Design review of a minibinder against a bacterial BON domain-containing protein

The site on this bacterial BON domain-containing protein posed a problem of mixed chemistry. Its strands carried valines, leucines and a tryptophan among charged and polar side chains, so a binder had to cover hydrophobic surface without leaving polar groups buried and unpaired. All structures and binding effects here are model predictions, and experiments might show otherwise.

Target sequence: MTSVYAPWLHQTVRLQVASGDLRVALRGTIVGETADAIRFRLEQNWDVDIFKNMILAIEEDDSSCVPA

Starting binder, 82 residues: GPLLSKDYIQLRANDGGTAIIFRLESGNFLYAFFDKDGSVYYSLADKNGNEIAQIDDLDDMDLSKEEKARIKAAVEAVAAAQ

Here is the predicted structure of the unmutated complex.
């Protein structure tokens, strides 16, 4: 079974992340994945671990619209 | 209660550090990055997560006294807990 995160690997994305009632949009790149979490390189150039159960959505960024 | 006063998301950073992310009243986000040595670095991002500015001093931000106090208290708590 292909992970839902595999198509997004190495692409700039926006994550909608939640903890309790708090919602945060994070911009960055998925640089790794484990069973329970992803490693996310924030635009601020910090790598953080985000549990998959905190991720509500993955959205395309305004990145390039051309194949190259 | 004491557990319900938390106004930020806390994430483990890769190098033994911690990241916490506050949603500001403006709708922007404030990131506080704690390295393993206890240094703290601030970044301001817009509501879509795009970095606006690196912040050297929280007191330079256009935030209410109450908001600054909550942020400073949270930063102190995370630093103490590591």
């Amino acid at each position: 079974m292909t992970s839902v995160y595999a198509p997004w690997l190495h692409q700039t994305v926006r994550l909608q992340v939640a903890s309790g009632d708090l919602r945060v949009a994070l911009r960055g790149t998925i640089v790794g994945e484990t069973a329970d979490a992803i490693r996310f390189r924030l635009e601020q150039n910090w790598d953080v671990d985000i549990f998959k159960n905190m991720i509500l959505a993955i959205e395309e960024d305004d990145s390039s619209c051309v194949p190259a | 209660g004491p557990l319900l006063s938390k106004d930020y998301i806390q994430l483990r950073a890769n190098d033994g550090g911690t990241a916490i992310i506050f949603r500001l009243e403006s709708g922007n986000f404030l990131y506080a990055f704690f390295d393993k040595d206890g240094s703290v670095y601030y970044s301001l991002a817009d509501k879509n997560g795009n970095e606006i500015a690196q912040i050297d001093d929280l007191d330079d931000m256009d935030l209410s006294k109450e908001e600054k106090a909550r942020i400073k208290a949270a930063v102190e708590a995370v630093a103490a807990a590591q």

The starting binder met the target with four strands and their loops. Its R12 and N14 made backbone hydrogen bonds with target D49 and D47, while hydrophobic and aromatic side chains covered the neighbouring surface. Each variant was made from the best design so far, called the parent.

When it came to I9N, predicted binding got far worse. On the binder's first strand, I9 had nestled among target V17, S19, L22 and V24, and the variant could not be placed reliably on the target. A polar amide was presumably a poor match for this largely hydrophobic patch.

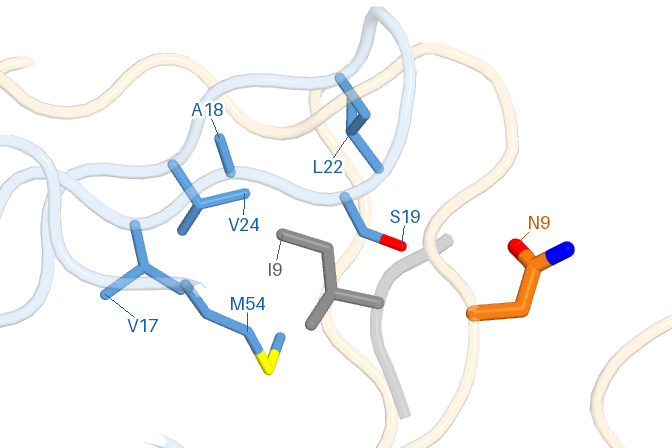
I9N laid onto the parent's pose near target V17, A18, S19, L22, V24 and M54, with the old side chain gray, the new one orange and target residues blue. Dashes in these pictures mark polar contacts in a single prediction; only those that persist from model to model count as bonds in the text.

Computed against the parent, A19F was negative for binding. The second-strand alanine had only grazed target V48, whereas phenylalanine reached target L26, L42, W46 and V48. Despite small gains elsewhere, binder A13 lost target W46, and binder F33 lost target L42 and Q44. The ring may have crowded out neighbours that already served this surface.

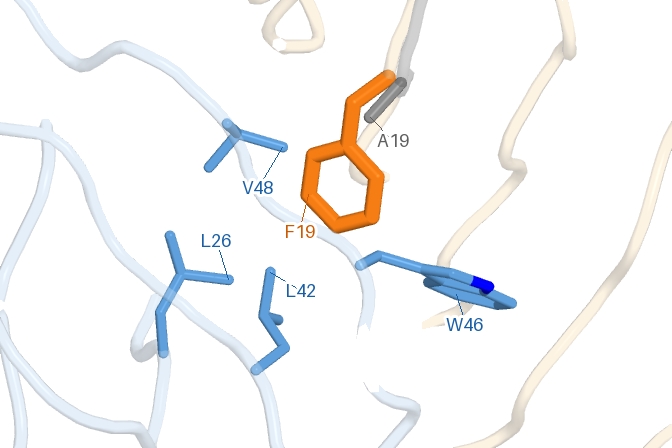
A19F with target L26, L42, W46 and V48.

With D15E and G49D on the binder, predicted affinity fell far below the parent's, and no dependable binding arrangement emerged. Of these loop residues, D15 had made no lasting contact and G49 had skimmed target A25, R27 and E43. A carboxylate near target E43 could have been unfavourable, but neither mutation was tested alone.

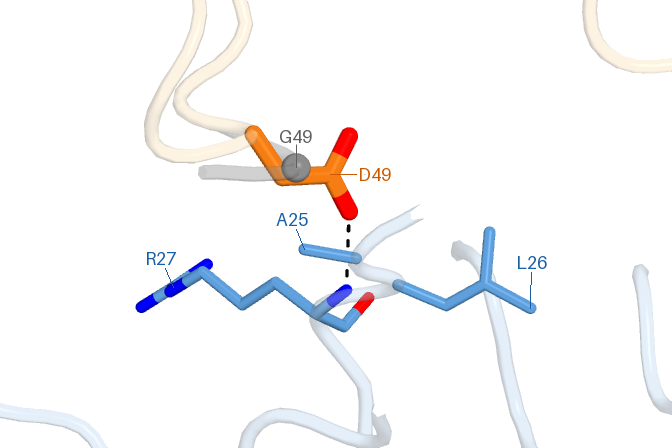
G49D with target A25, L26 and R27.

Y41L was expected to leave the binder holding the target less tightly. The fourth-strand tyrosine had rested against target W46, but leucine found no consistent partner, and binder N14 also lost its packing against target D47. Leucine probably lacked the reach and flat face to meet the tryptophan.

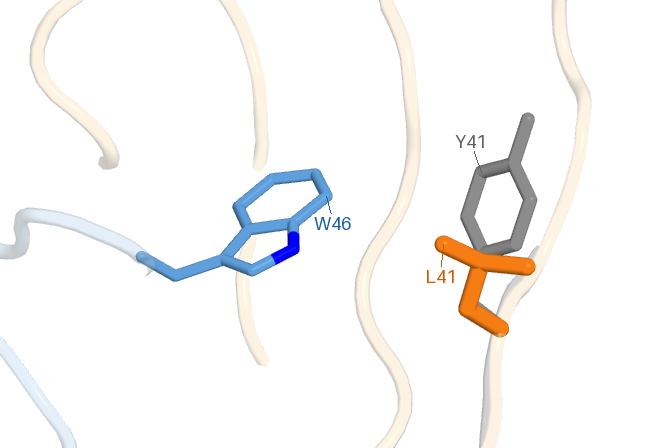
Y41L with target W46.

Against the target, the variant with R12K and F33M was predicted to perform worse than the parent. Lysine kept the first strand's backbone hydrogen bond to target D49 but lost the salt bridge. On the third strand, methionine retained target W46 while giving up target L42 and Q44. Binder S43 also let go of target Q44, and binder Y31 traded target L42 for a hydrogen bond to the target's A25 backbone. Either mutation could have been responsible.

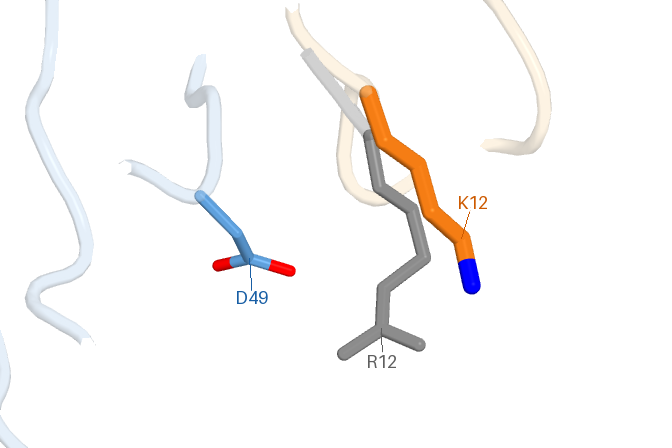
R12K with target D49.

As for Y31D, modelled binding became much weaker. This third-strand tyrosine had lain across target L26, L42 and Q44, and with aspartate the binder's placement was uncertain. A short, charged side chain likely left the leucines uncovered and was itself costly to bury.

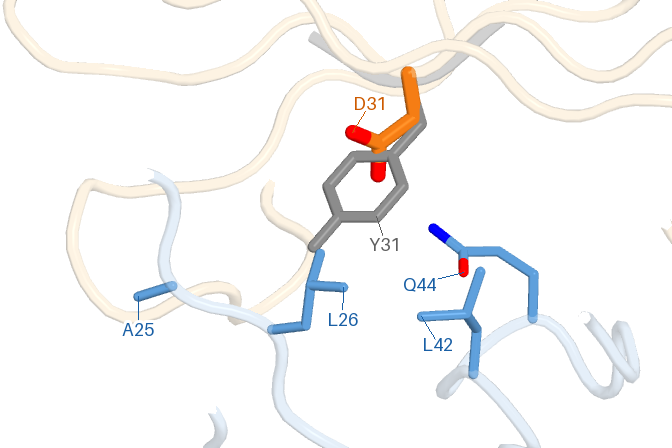
Y31D with target A25, L26, L42 and Q44.

The computed outcome of A19K with N48F was strongly negative for binding, and there was no trustworthy complex to inspect. Binder A19 had been on the fringe of target V48, and loop residue N48 on the fringe of target R14, A25 and R27. Forcing a lysine charge into hydrophobic surroundings was a plausible cause, though the phenylalanine may have contributed.

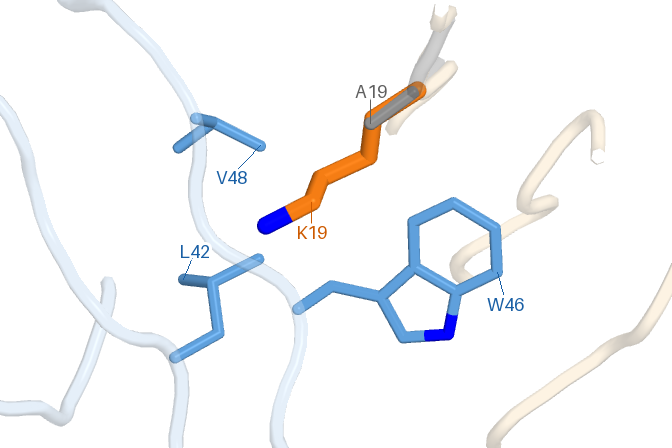
A19K laid onto the parent's pose near target L42, W46 and V48.

With D15N and N50R, predicted affinity increased relative to the parent. Both sat in loops. Binder N15 now leaned on target W46, perhaps because a neutral amide sheds water more easily than a carboxylate. Binder N50 had hydrogen-bonded to target R27, whereas arginine lay against that residue despite their like charges and formed a salt bridge with target D61. Binder N48 also gained a hydrogen bond to target R14, while binder E51 slipped off target Q44. The benefit could not be assigned to either mutation, and both were carried forward.

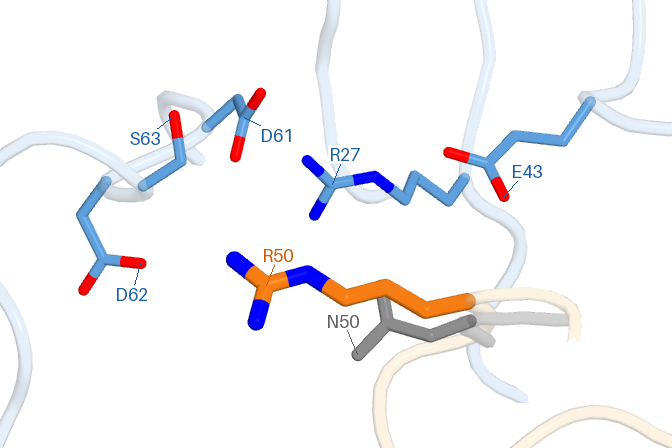
N50R with target R27, E43, D61, D62 and S63.

By prediction, G49A left the binder attached more tightly than this new parent. Where the loop glycine had made only glancing contact, alanine fitted against target A25, L26 and R27. Binder Y31 gained a hydrogen bond to the target's A25 backbone while losing target L42 and Q44, and the bond from binder N48 to target R14 disappeared. The methyl group probably filled a small gap and may have steadied the loop. G49A joined D15N and N50R in the parent.

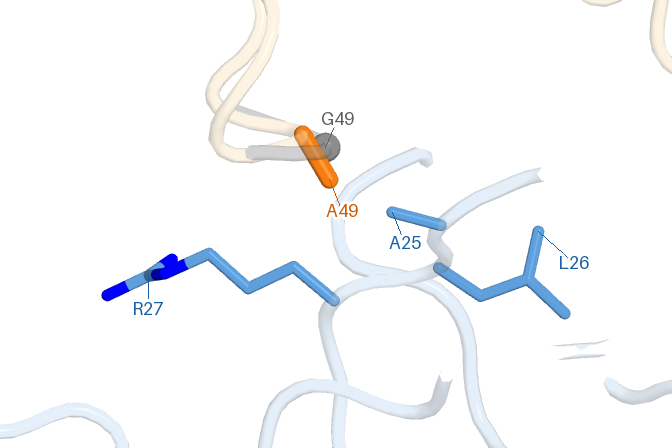
G49A with target A25, L26 and R27.

The variant with I9W and S43H performed worse than the parent in the predictions. Tryptophan extended to target L26, I50 and M54 but left A18 and L22, while the fourth-strand histidine hydrogen-bonded to target E43 in place of serine's bond to Q44. Binder N15 and A19 gained contacts, but binder L11 lost target I50, binder N14 lost target R39, and the backbone bond from binder R12 to target D49 broke. The bulky indole may have pried up the first strand, although its effect was not isolated.

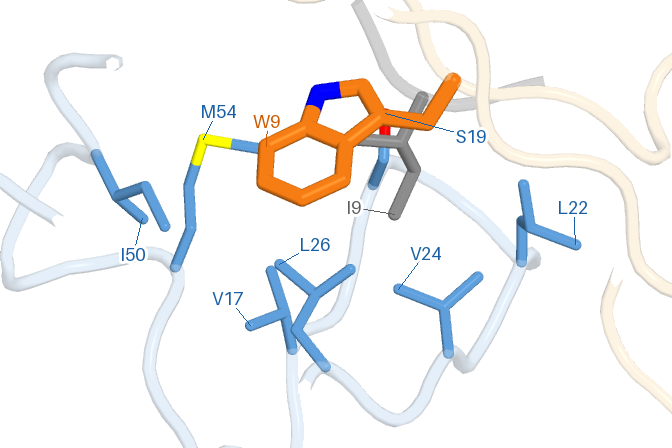
I9W with target V17, S19, L22, V24, L26, I50 and M54.

When it came to R12N, predicted binding stayed about where it was, and the parent was kept. In this parent, arginine no longer made its salt bridge to target D49, and asparagine preserved the remaining backbone hydrogen bond. The position seemed to contribute mainly through its main chain.

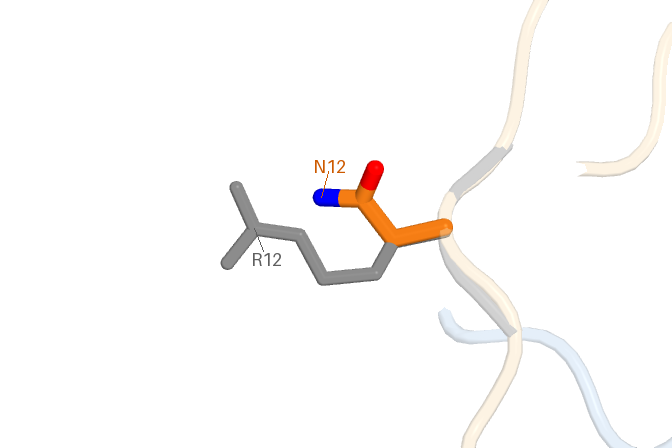
R12N, with no target residue close enough to be drawn.

Computed against the parent, F33I was sharply negative for binding. Phenylalanine had spanned target L42, Q44 and W46, but isoleucine, like the earlier methionine, held only W46. This single mutation suggested that the breadth of the ring mattered and that hydrophobicity alone was insufficient.

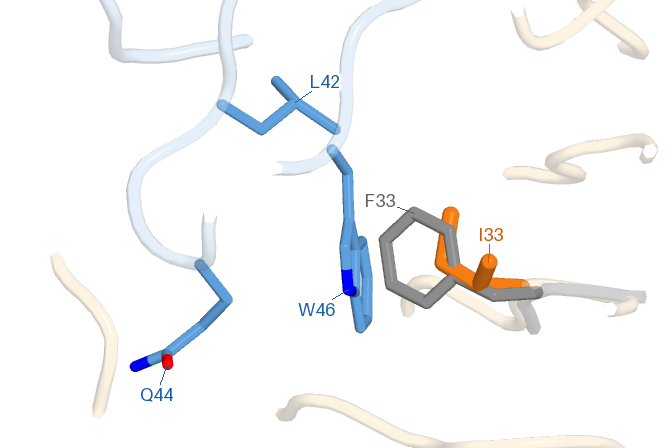
F33I with target L42, Q44 and W46.

With N14E and F34H, modelled affinity roughly matched the parent's, and neither was adopted. The loop glutamate kept the backbone bond to target D47 and added a salt bridge to target R39, but it also brought negative charge close to D47, so the effects may have cancelled. Third-strand position 34 hardly reached target W46 with either side chain. That tryptophan gained a hydrogen bond from binder Y41 and lost contact with binder N15.

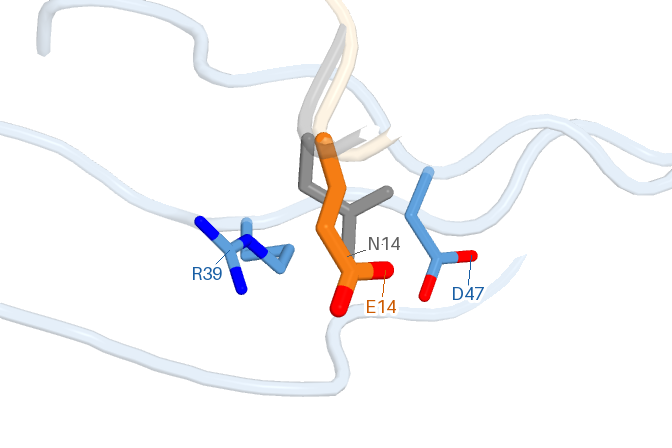
N14E with target R39 and D47.

I9V with D35S was expected to leave the binder holding on about as tightly, so the parent stood. Valine kept target L22 and V24 while giving up V17, A18 and S19, and third-strand position 35 remained peripheral to target W46. Covering the target's leucine and valine appeared to be the main job of binder position 9.

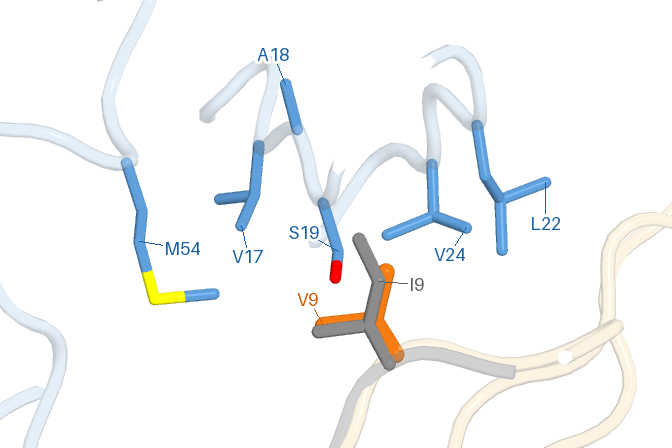
I9V with target V17, A18, S19, L22, V24 and M54.

Against the target, the Y8Q variant was predicted to perform far worse than the parent. In the loop just before the binder's first strand, tyrosine and glutamine both merely brushed target L22, so the contacts did not explain the loss. The ring might have supported the binder's own fold.

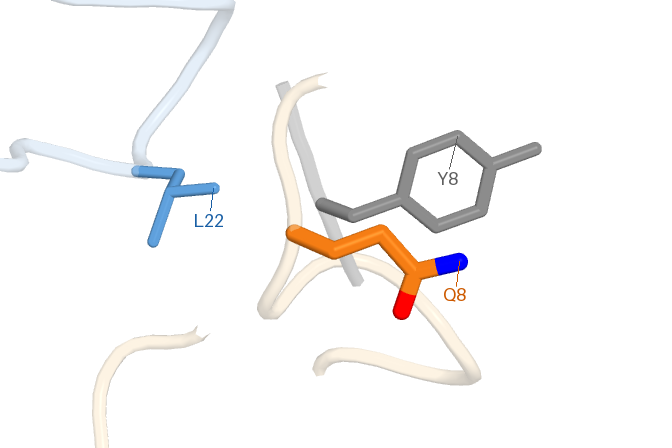
Y8Q with target L22.

As for N48K with R50K, computed binding was essentially unchanged, and the pair was not kept. Binder K50 gave up arginine's salt bridge to target D61 and its close, like-charged contact with target R27. Meanwhile, binder K48 settled against target R14, which asparagine had scarcely reached, and binder E51 packed against target E43. The gains may have offset the losses.

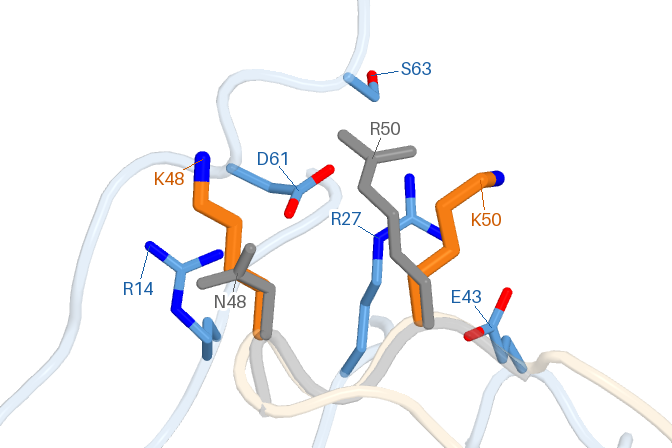
R50K and N48K with target R14, R27, E43, D61 and S63.

With I21V, predicted affinity was about level with that of the parent, which was retained. Both side chains met target V24 and L26 from the second strand, suggesting that isoleucine's extra carbon added little.

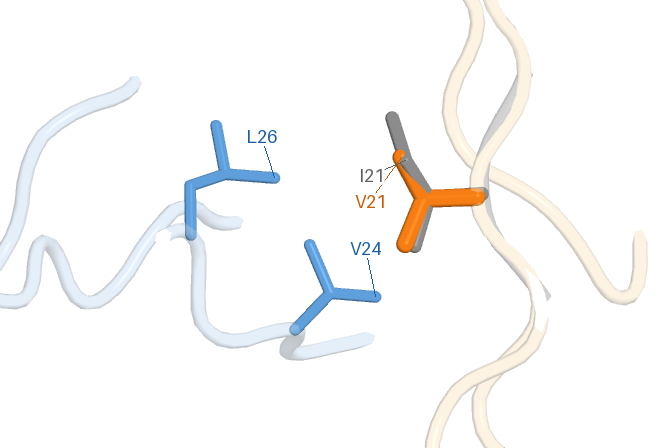
I21V with target V24 and L26.

The best design overall carried D15N, G49A and N50R. It was predicted to bind better than the starting binder, with a confidently modelled interface.

Final binder: GPLLSKDYIQLRANNGGTAIIFRLESGNFLYAFFDKDGSVYYSLADKNAREIAQIDDLDDMDLSKEEKARIKAAVEAVAAAQ

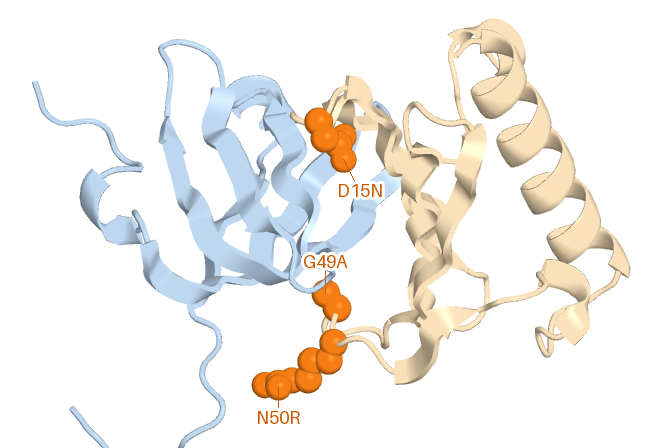
The whole final complex, with the target pale blue, the binder pale orange and side chains that differ from the start as orange spheres.

For this target, the predictions favoured backbone pairing from binder positions 12 and 14 to target D49 and D47, with some freedom in those side chains. They favoured medium aliphatic residues, isoleucine or valine, at binder positions 9 and 21 over target L22, V24 and L26. Aromatic rings were preferred at binder 31 against target L26, at binder 33 across target L42, Q44 and W46, and at binder 41 near W46. Binder Y8 was worth keeping despite its slight contact. In the binder's loops, the favoured choices were alanine at 49 against target A25 to R27, and neutral asparagine at 15 together with a long basic residue at 50.

The predictions disfavoured polar or charged replacements at binder positions 9 and 31, aliphatic substitutes for the aromatic rings, and a bulky ring at 19. Tryptophan at 9, lysine at 19 and aspartate at 49 also warranted caution, though each was tested only alongside another mutation.